Side-chain changes in a minibinder modelled against a tRNA methyltransferase

The starting design was a 64-residue minibinder that laid two helices across a loop-rich surface of its target, tRNA (cytidine(34)-2'-O)-methyltransferase from Alphaproteobacteria. All complexes described here were modelled, and all binding outcomes were predicted from them rather than measured.

Target sequence: MRLALFQPDIPGNVGAILRSCACFGVPVDLIEPLGFPWDDRRVRRAGMDYFDRVSITRHADWESFRAATPGRLVLLTSRGSVPVDSVAFDSGDVILMGSESAGAPPYVHEAADLRVRIPMAPGLRSLNVSVAAAVTLFEGLRQTGQLPT

Starting binder sequence: NKRAFDIFLARRYAQGLRAYAKFIRELRKAGDTSREGQAELAEAVSTYRSYLSQFEKVIARLRQ

This is the structural model for those sequences.
């Protein structure tokens, strides 16, 4: 299982996601352009001691990402038709997060094999992207027997 | 459609370019001449140039 970030623009959220992925043993893909300058110090501060324990790959664009990552694409979006707890995850799934400010454009939604949402209380539709990523990763890893032991 | 995709993409590159331009100005002001400081600046400039090249391609498509 992999986690991919589409054009992220908040370095603190990227750092928090890297920390979660390091703890779960999950590689991370960053799809450029980024909305902030990549800087080891900023990312290390948010990720603390976990920066060297996570596999991070930066992809120049969407096409490069897709060529390098052929797995089933699971887009997490508030408009997803399938609740995360109802998805049959596969161990090779690529969980994709949209950007904080702009989400994911229609061509990304169309390319996704699944569009998944986290169920929330009525009238609420937003979680911090790092929290949403961690919740979705945990469920996927739980289903596929990939949780750390 | 394709034009809407390019408008979206142009906005994303513009945001990245603004962020990198600010970062590069800050690095140059700091004037860190160490190997680490020079590598940090060179990488930032390289990424800025890459985003600018892609931004210009997107703008060229939108003008057609």
């Amino acid at each position: 299982m992999r986690l991919a970030l589409f054009q992220p623009d908040i370095p603190g959220n990227v750092g928090a996601i890297l920390r979660s992925c390091a703890c779960f043993g999950v590689p991370v893909d960053l799809i450029e352009p980024l909305g902030f300058p990549w800087d080891d110090r900023r990312v290390r501060r948010a990720g603390m001691d976990y920066f060297d324990r996570v596999s991070i790959t930066r992809h120049a664009d969407w096409e490069s990402f897709r060529a390098a990552t052929p797995g089933r694409l699971v887009l997490l979006t508030s408009r997803g038709s399938v609740p995360v707890d109802s998805v049959a995850f596969d161990s090779g799934d690529v969980i994709l997060m949209g950007s904080e400010s702009a989400g994911a454009p229609p061509y990304v939604h169309e390319a996704a094999d699944l569009r998944v949402r986290i169920p929330m209380a009525p009238g609420l539709r937003s979680l911090n992207v790092s929290v949403a990523a961690a919740v979705t990763l945990f469920e996927g890893l739980r289903q596929t027997g990939q949780l750390p032991t | 459609n394709k034009r809407a995709f390019d408008i979206f993409l142009a906005r994303r590159y513009a945001q990245g370019l603004r962020a990198y331009a600010k970062f590069i100005r800050e690095l140059r002001k700091a004037g860190d001449t160490s190997r680490e400081g020079q590598a940090e600046l060179a990488e930032a400039v390289s990424t800025y140039r890459s985003y600018l090249s892609q931004f210009e391609k997107v703008i060229a498509r939108l003008r057609q």

On the binder's first helix, F5 rested against target Y107, and F8 against target F6, A102 and P105. Binder R12 hydrogen-bonded to target Q7 and S101 and formed a salt bridge with target D9. Binder Y13, Q15, A19, Y20 and F23 followed the target loop from P33 to D39. On the second helix, Y51 hydrogen-bonded to target E32 and the L34 backbone, while E40 and E43 paired with target R41 and R58, respectively.

Each design was made from the incumbent, meaning the best design up to that point. All changes were in the binder, and residues below belong to the binder unless marked as the target's.

1. R12A, A19K, F23H and E26W together greatly reduced predicted binding, and the binder could not be placed reliably. Alanine could not supply the polar bonds that R12 had made with target Q7, D9 and S101, and lysine put a long, charged chain where A19 had met target F36. Either could have contributed, but no change was isolated.

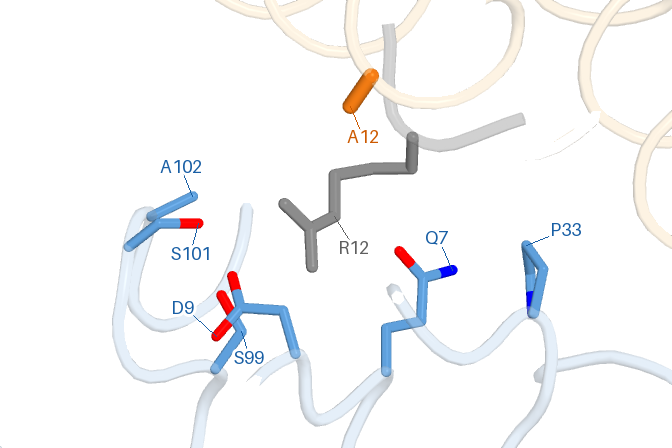
R12A near target Q7, D9 and S101, with the old side chain in gray, the new one in orange and target residues in blue. Dashes in these pictures mark polar contacts in a single prediction; the text goes by what most predictions agree on, which may be fewer bonds.

2. With F5L and F23D, the modelled interaction got weaker. L5 still lay against target Y107, but D23 only grazed target W38, whereas the phenylalanine ring had covered target P37 and D39. Elsewhere, L9 and R12 gained contact with target P33, while F8 lost target F6 and P105 and R12 lost a hydrogen bond to target Q7. This suggested that the first helix had settled less favorably.

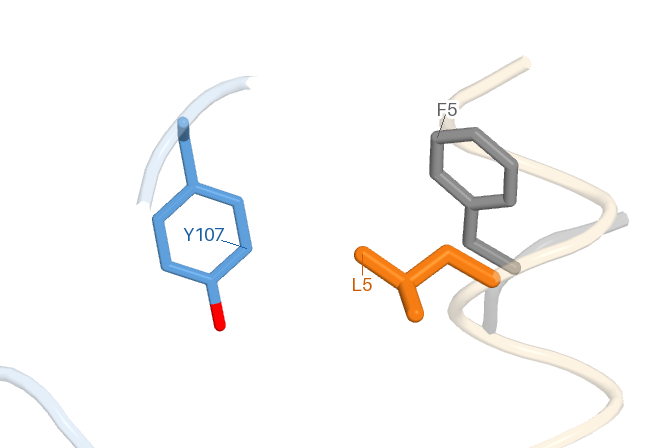
F5L beside target Y107, with the old binder laid onto the new pose.

3. The design carrying F23H and Y51L was far less likely to bind, by the model. No dependable pose emerged, so the cause could only be inferred. Leucine lacked the hydroxyl with which Y51 could bond to target E32 and the L34 backbone, and histidine offered target P37 a smaller, more polar ring.

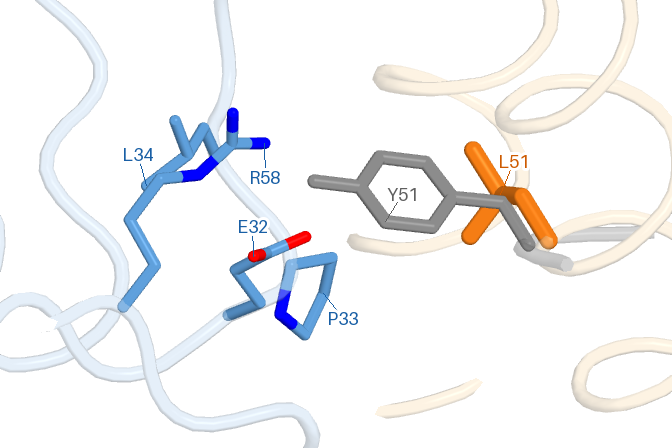
Y51L among target E32, P33 and L34, with the variant laid onto the earlier pose.

4. R12M with Y51F was expected to hurt binding severely, and left the binder's position uncertain. Both replacements kept much of the original bulk but removed the groups that had bonded to target Q7, D9, E32 and L34. Hydrophobic bulk alone seemed insufficient at one or both sites.

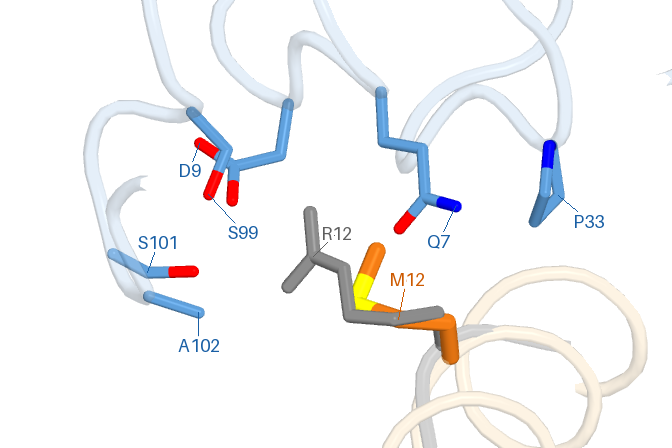
R12M near target Q7, D9 and S101, with the variant superposed on the earlier pose.

5. Combining F8L and Y13Q made the modelled interaction much weaker, with no trustworthy arrangement of the complex. The original rings had covered largely nonpolar surfaces, F8 at target F6, A102 and P105 and Y13 at target P33. A smaller leucine and a polar glutamine plausibly covered them less well.

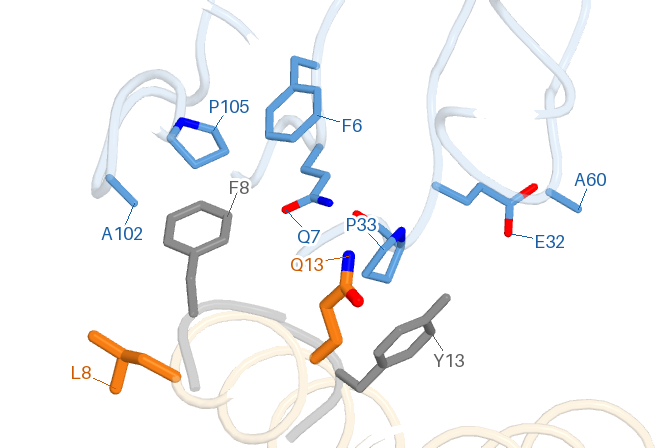
Y13Q and F8L near target F6, P33, A102 and P105, overlaid on the earlier pose.

6. Y20I and F23W gave a design expected to be a much weaker binder. Y20 had leaned on target P37 and hydrogen-bonded to the backbone of target W38, a bond that an isoleucine side chain could not make. Tryptophan may also have crowded the same loop, but there was no reliable pose in which to check.

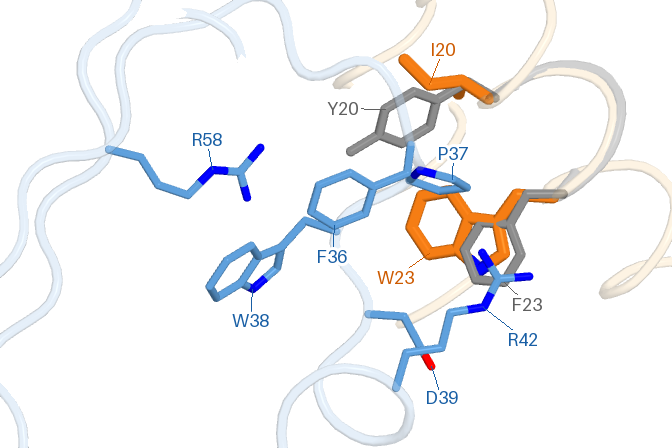
F23W and Y20I along target P37, W38 and D39, overlaid on the earlier pose.

7. After R12E, Q15F, Y20F and F23Y, predicted binding fell sharply and the binding mode was unresolved. Glutamate brought a negative charge to a position facing target D9, and F20 lacked the hydroxyl needed to reach the backbone of target W38. Both were plausible liabilities, though inseparable from the other changes.

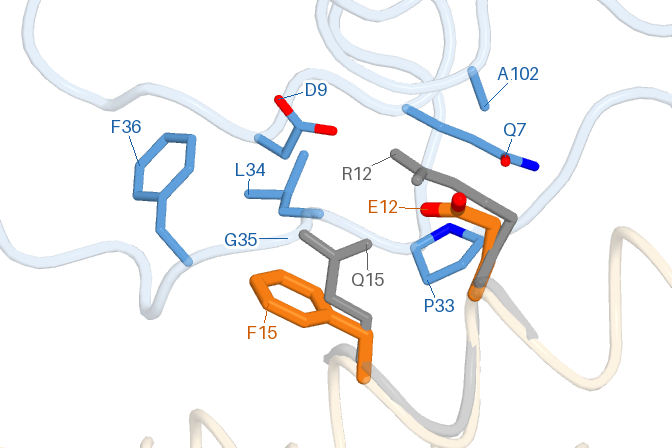
R12E and Q15F near target Q7, D9 and G35, with the variant set on the earlier pose.

8. F5W paired with Y51L was expected to hurt greatly, and the model found no convincing placement. As in design 3, the tyrosine that had bonded to target E32 and L34 was gone. The recurrence pointed toward Y51, although a bulkier ring beside target Y107 could also have been costly.

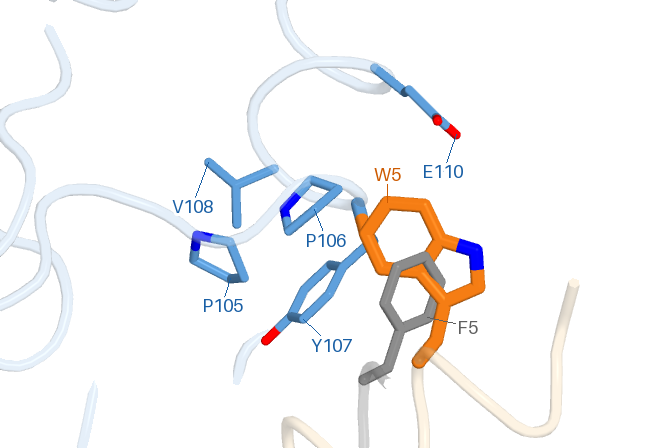
F5W beside target P105, P106 and Y107.

9. F23L and E40N left the design much less likely to bind, by the model, and without a credible pose. Leucine replaced the flat ring that had lain on target P37 and D39. Asparagine removed the charge of E40, which had attracted target R41 but also sat close to the acidic target D39. Any relief of that repulsion apparently did not offset the losses.

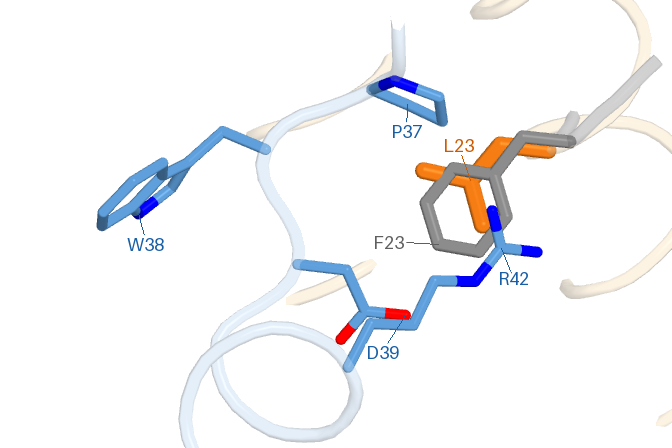
F23L beside target P37, W38, D39 and R42.

10. With R12Y and Y13P, the modelled interaction became far weaker, and the binder could not be positioned with confidence. Proline, which has no backbone amide hydrogen, may have distorted the first helix as well as removing the ring on target P33. Tyrosine at position 12 may have fitted poorly beside target Q7.

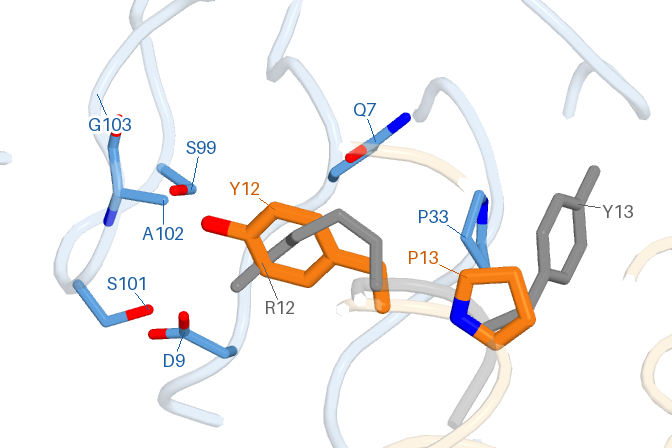
R12Y and Y13P near target Q7, D9 and P33, superposed on the earlier pose.

11. F5D, E36D, A39E and E40S together improved predicted binding, and this design became the incumbent. D5 kept the contact with target Y107, so that contact did not require a ring. Positions 36 and 39, previously without steady partners, formed salt bridges with target R45 and R41, respectively. S40 hydrogen-bonded to target D39, where glutamate had placed like charges close together. The second helix thus seemed to keep its pairing with target R41 while shedding a repulsion, though no single change could be credited.

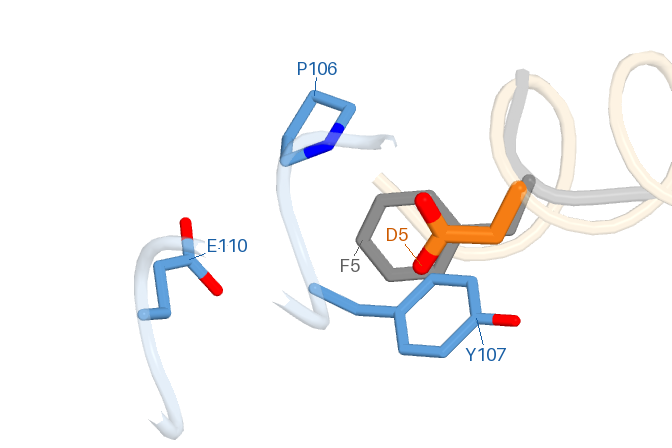
F5D beside target P106, Y107 and E110.

12. R11K and D36E left predicted binding essentially unchanged and were not kept. Position 11 had no steady target contact with either side chain. E36 lost the salt bridge that D36 had made with target R45, which suggested that this pairing contributed little.

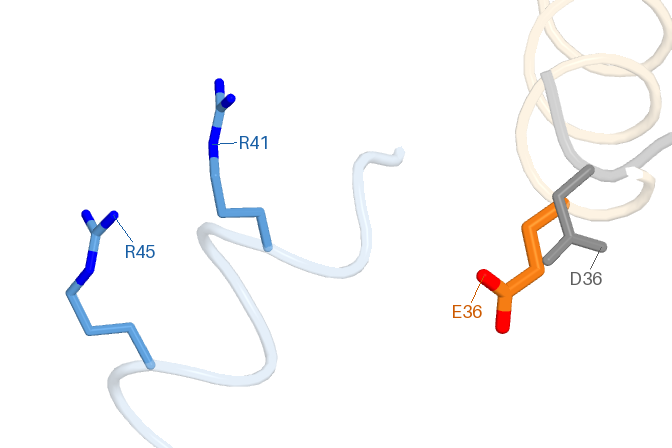
D36E with target R41 and R45.

13. The design with R12M and G16I was expected to be a far weaker binder, and its pose was indeterminate. Methionine could not reproduce the hydrogen bonds from R12 to target Q7 and S101. G16 had only brushed target L34, but a branched isoleucine may have needed more room than existed between helix and loop.

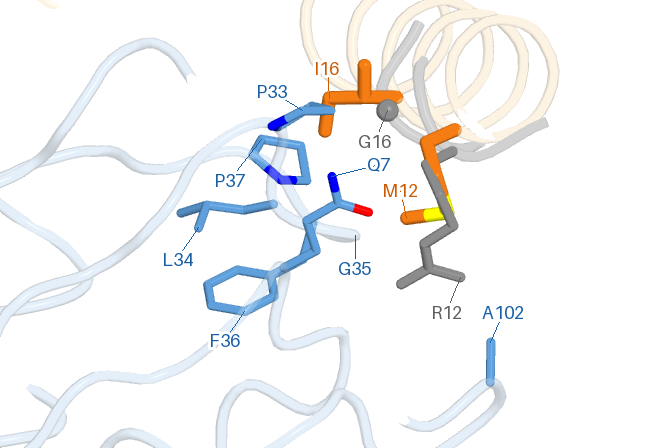
R12M and G16I near target Q7, P33, L34 and G35.

14. Y13Q, F23N, S40D and Y51W greatly reduced predicted binding, leaving no reliable complex to inspect. Polar amides replaced the rings that had lain on target P33 and P37, and aspartate returned a negative charge to the position beside target D39. Tryptophan, although aromatic, lacked the hydroxyl of Y51. Any of these could have mattered.

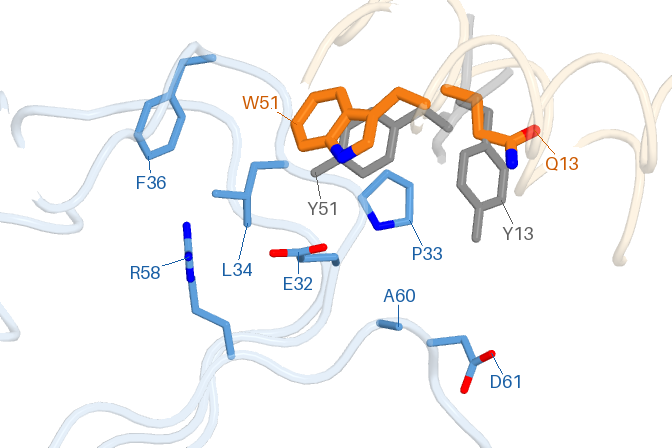
Y51W and Y13Q around target E32, P33 and L34.

15. A19G with D36N weakened the modelled interaction. A19 had rested on target F36, whereas glycine only skimmed target P37. N36 lost the salt bridge with target R45 and made glancing contact with target R41. Because design 12 had lost that bridge at no evident cost, the likelier cause was removal of the alanine methyl group, which can both fill space and stabilize a helix.

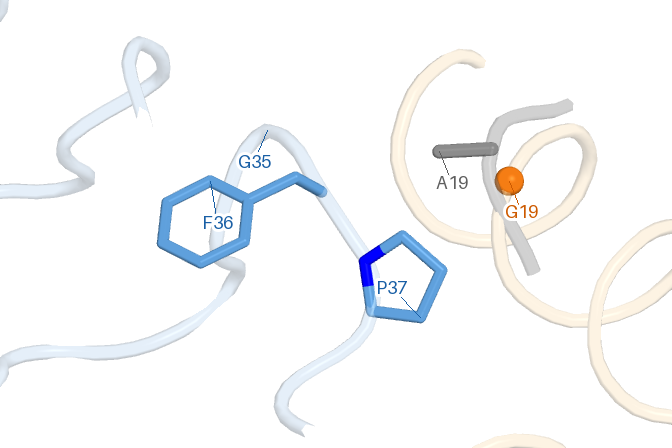
A19G beside target G35, F36 and P37.

16. R12Q and E56R were expected to help, and both were carried into the new incumbent. Q12 still lay against target Q7 and hydrogen-bonded to it, but gave up the salt bridge with target D9 and the contacts with target S101 and A102. Position 56 had no steady target contact before or after. The contacts did not explain the gain, but they indicated that a positive charge at position 12 was dispensable here.

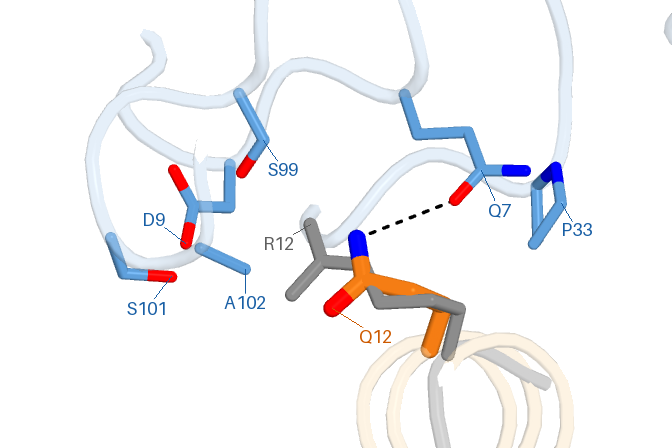
R12Q near target Q7, D9 and S101.

17. F8E, Q12R, Y13L and Q15F made the design less likely to bind, by the model. E8 lost the contacts that F8 had made with target F6, A102 and P105, consistent with a carboxylate being ill suited to that nonpolar patch. R12 regained its salt bridge with target D9, L13 stayed on target P33, and F15 scarcely reached target G35. A19 shifted from target F36 to P37, while L9 met target P33 and T47 bonded to target R58. The added contacts apparently did not make up for those lost.

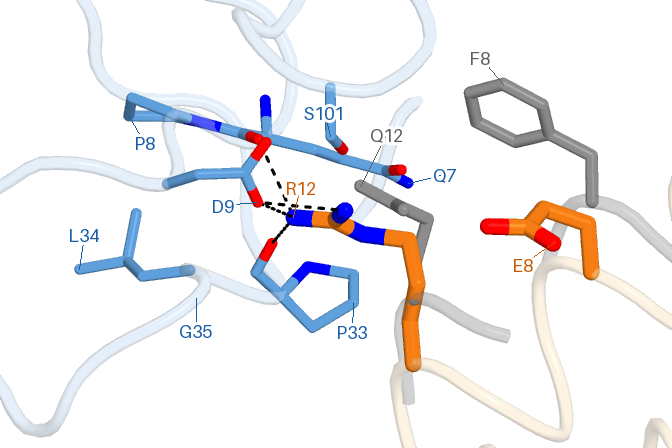
Q12R and F8E near target Q7, D9 and P33.

18. With E26D and E39D, predicted binding stayed about the same, and the incumbent was retained. Position 26 had no steady target partner in either form. The shorter D39 lost the salt bridge with target R41 and barely reached that residue, suggesting that this bridge was not essential either.

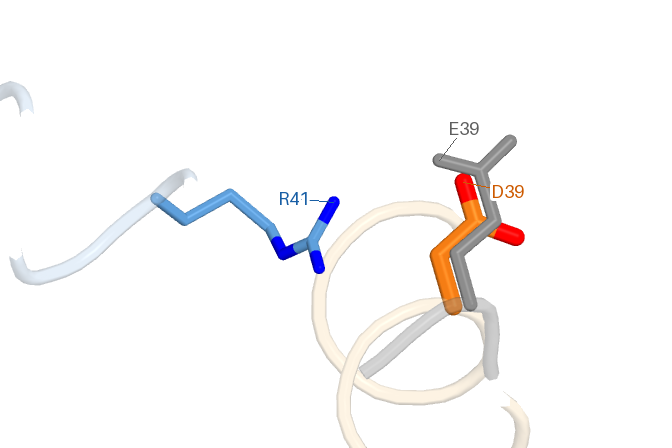
E39D beside target R41.

Design 16 was the best overall. It carried F5D, R12Q, E36D, A39E, E40S and E56R, had a confidently modelled interface, and was expected to be a far stronger binder than the starting design.

Final binder sequence: NKRADDIFLARQYAQGLRAYAKFIRELRKAGDTSRDGQESLAEAVSTYRSYLSQFRKVIARLRQ

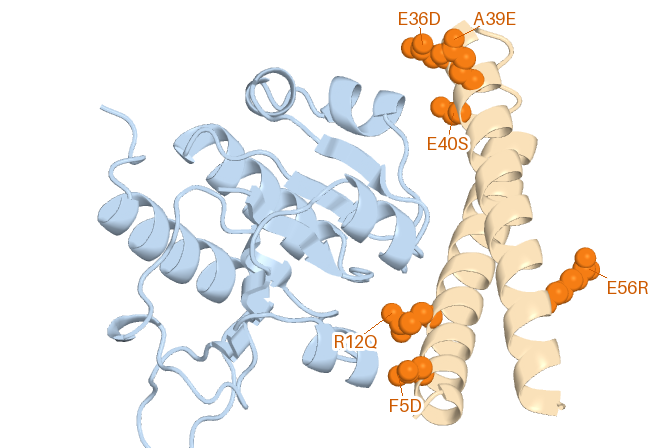
The final complex, with the target in pale blue, the binder in pale orange and side chains that differ from the start as orange spheres.

The predictions favored aromatic side chains over the target's nonpolar surfaces: F8 on target F6, A102 and P105, Y13 on target P33, and F23 on target P37. They favored tyrosine at positions 20 and 51, where it combined packing against a proline with a hydrogen bond to the target backbone. The best design also kept Q15 on target G35 and the small G16 and A19 close to the same loop. These preferences were inferred from changes made in combination.

At position 12, the favored designs had a side chain able to hydrogen-bond to target Q7, and neutral glutamine sufficed. Near target D39 and R41, they had a small, neutral hydrogen-bonding residue at position 40 with acidic residues around it, although the salt bridges from positions 36 and 39 each appeared expendable. Position 5 tolerated aspartate. By the model, the combinations to avoid were those that stripped the central rings or tyrosine hydroxyls, put hydrophobic or acidic residues at position 12, added bulk at positions 16 or 19, or introduced proline or glycine into the first helix.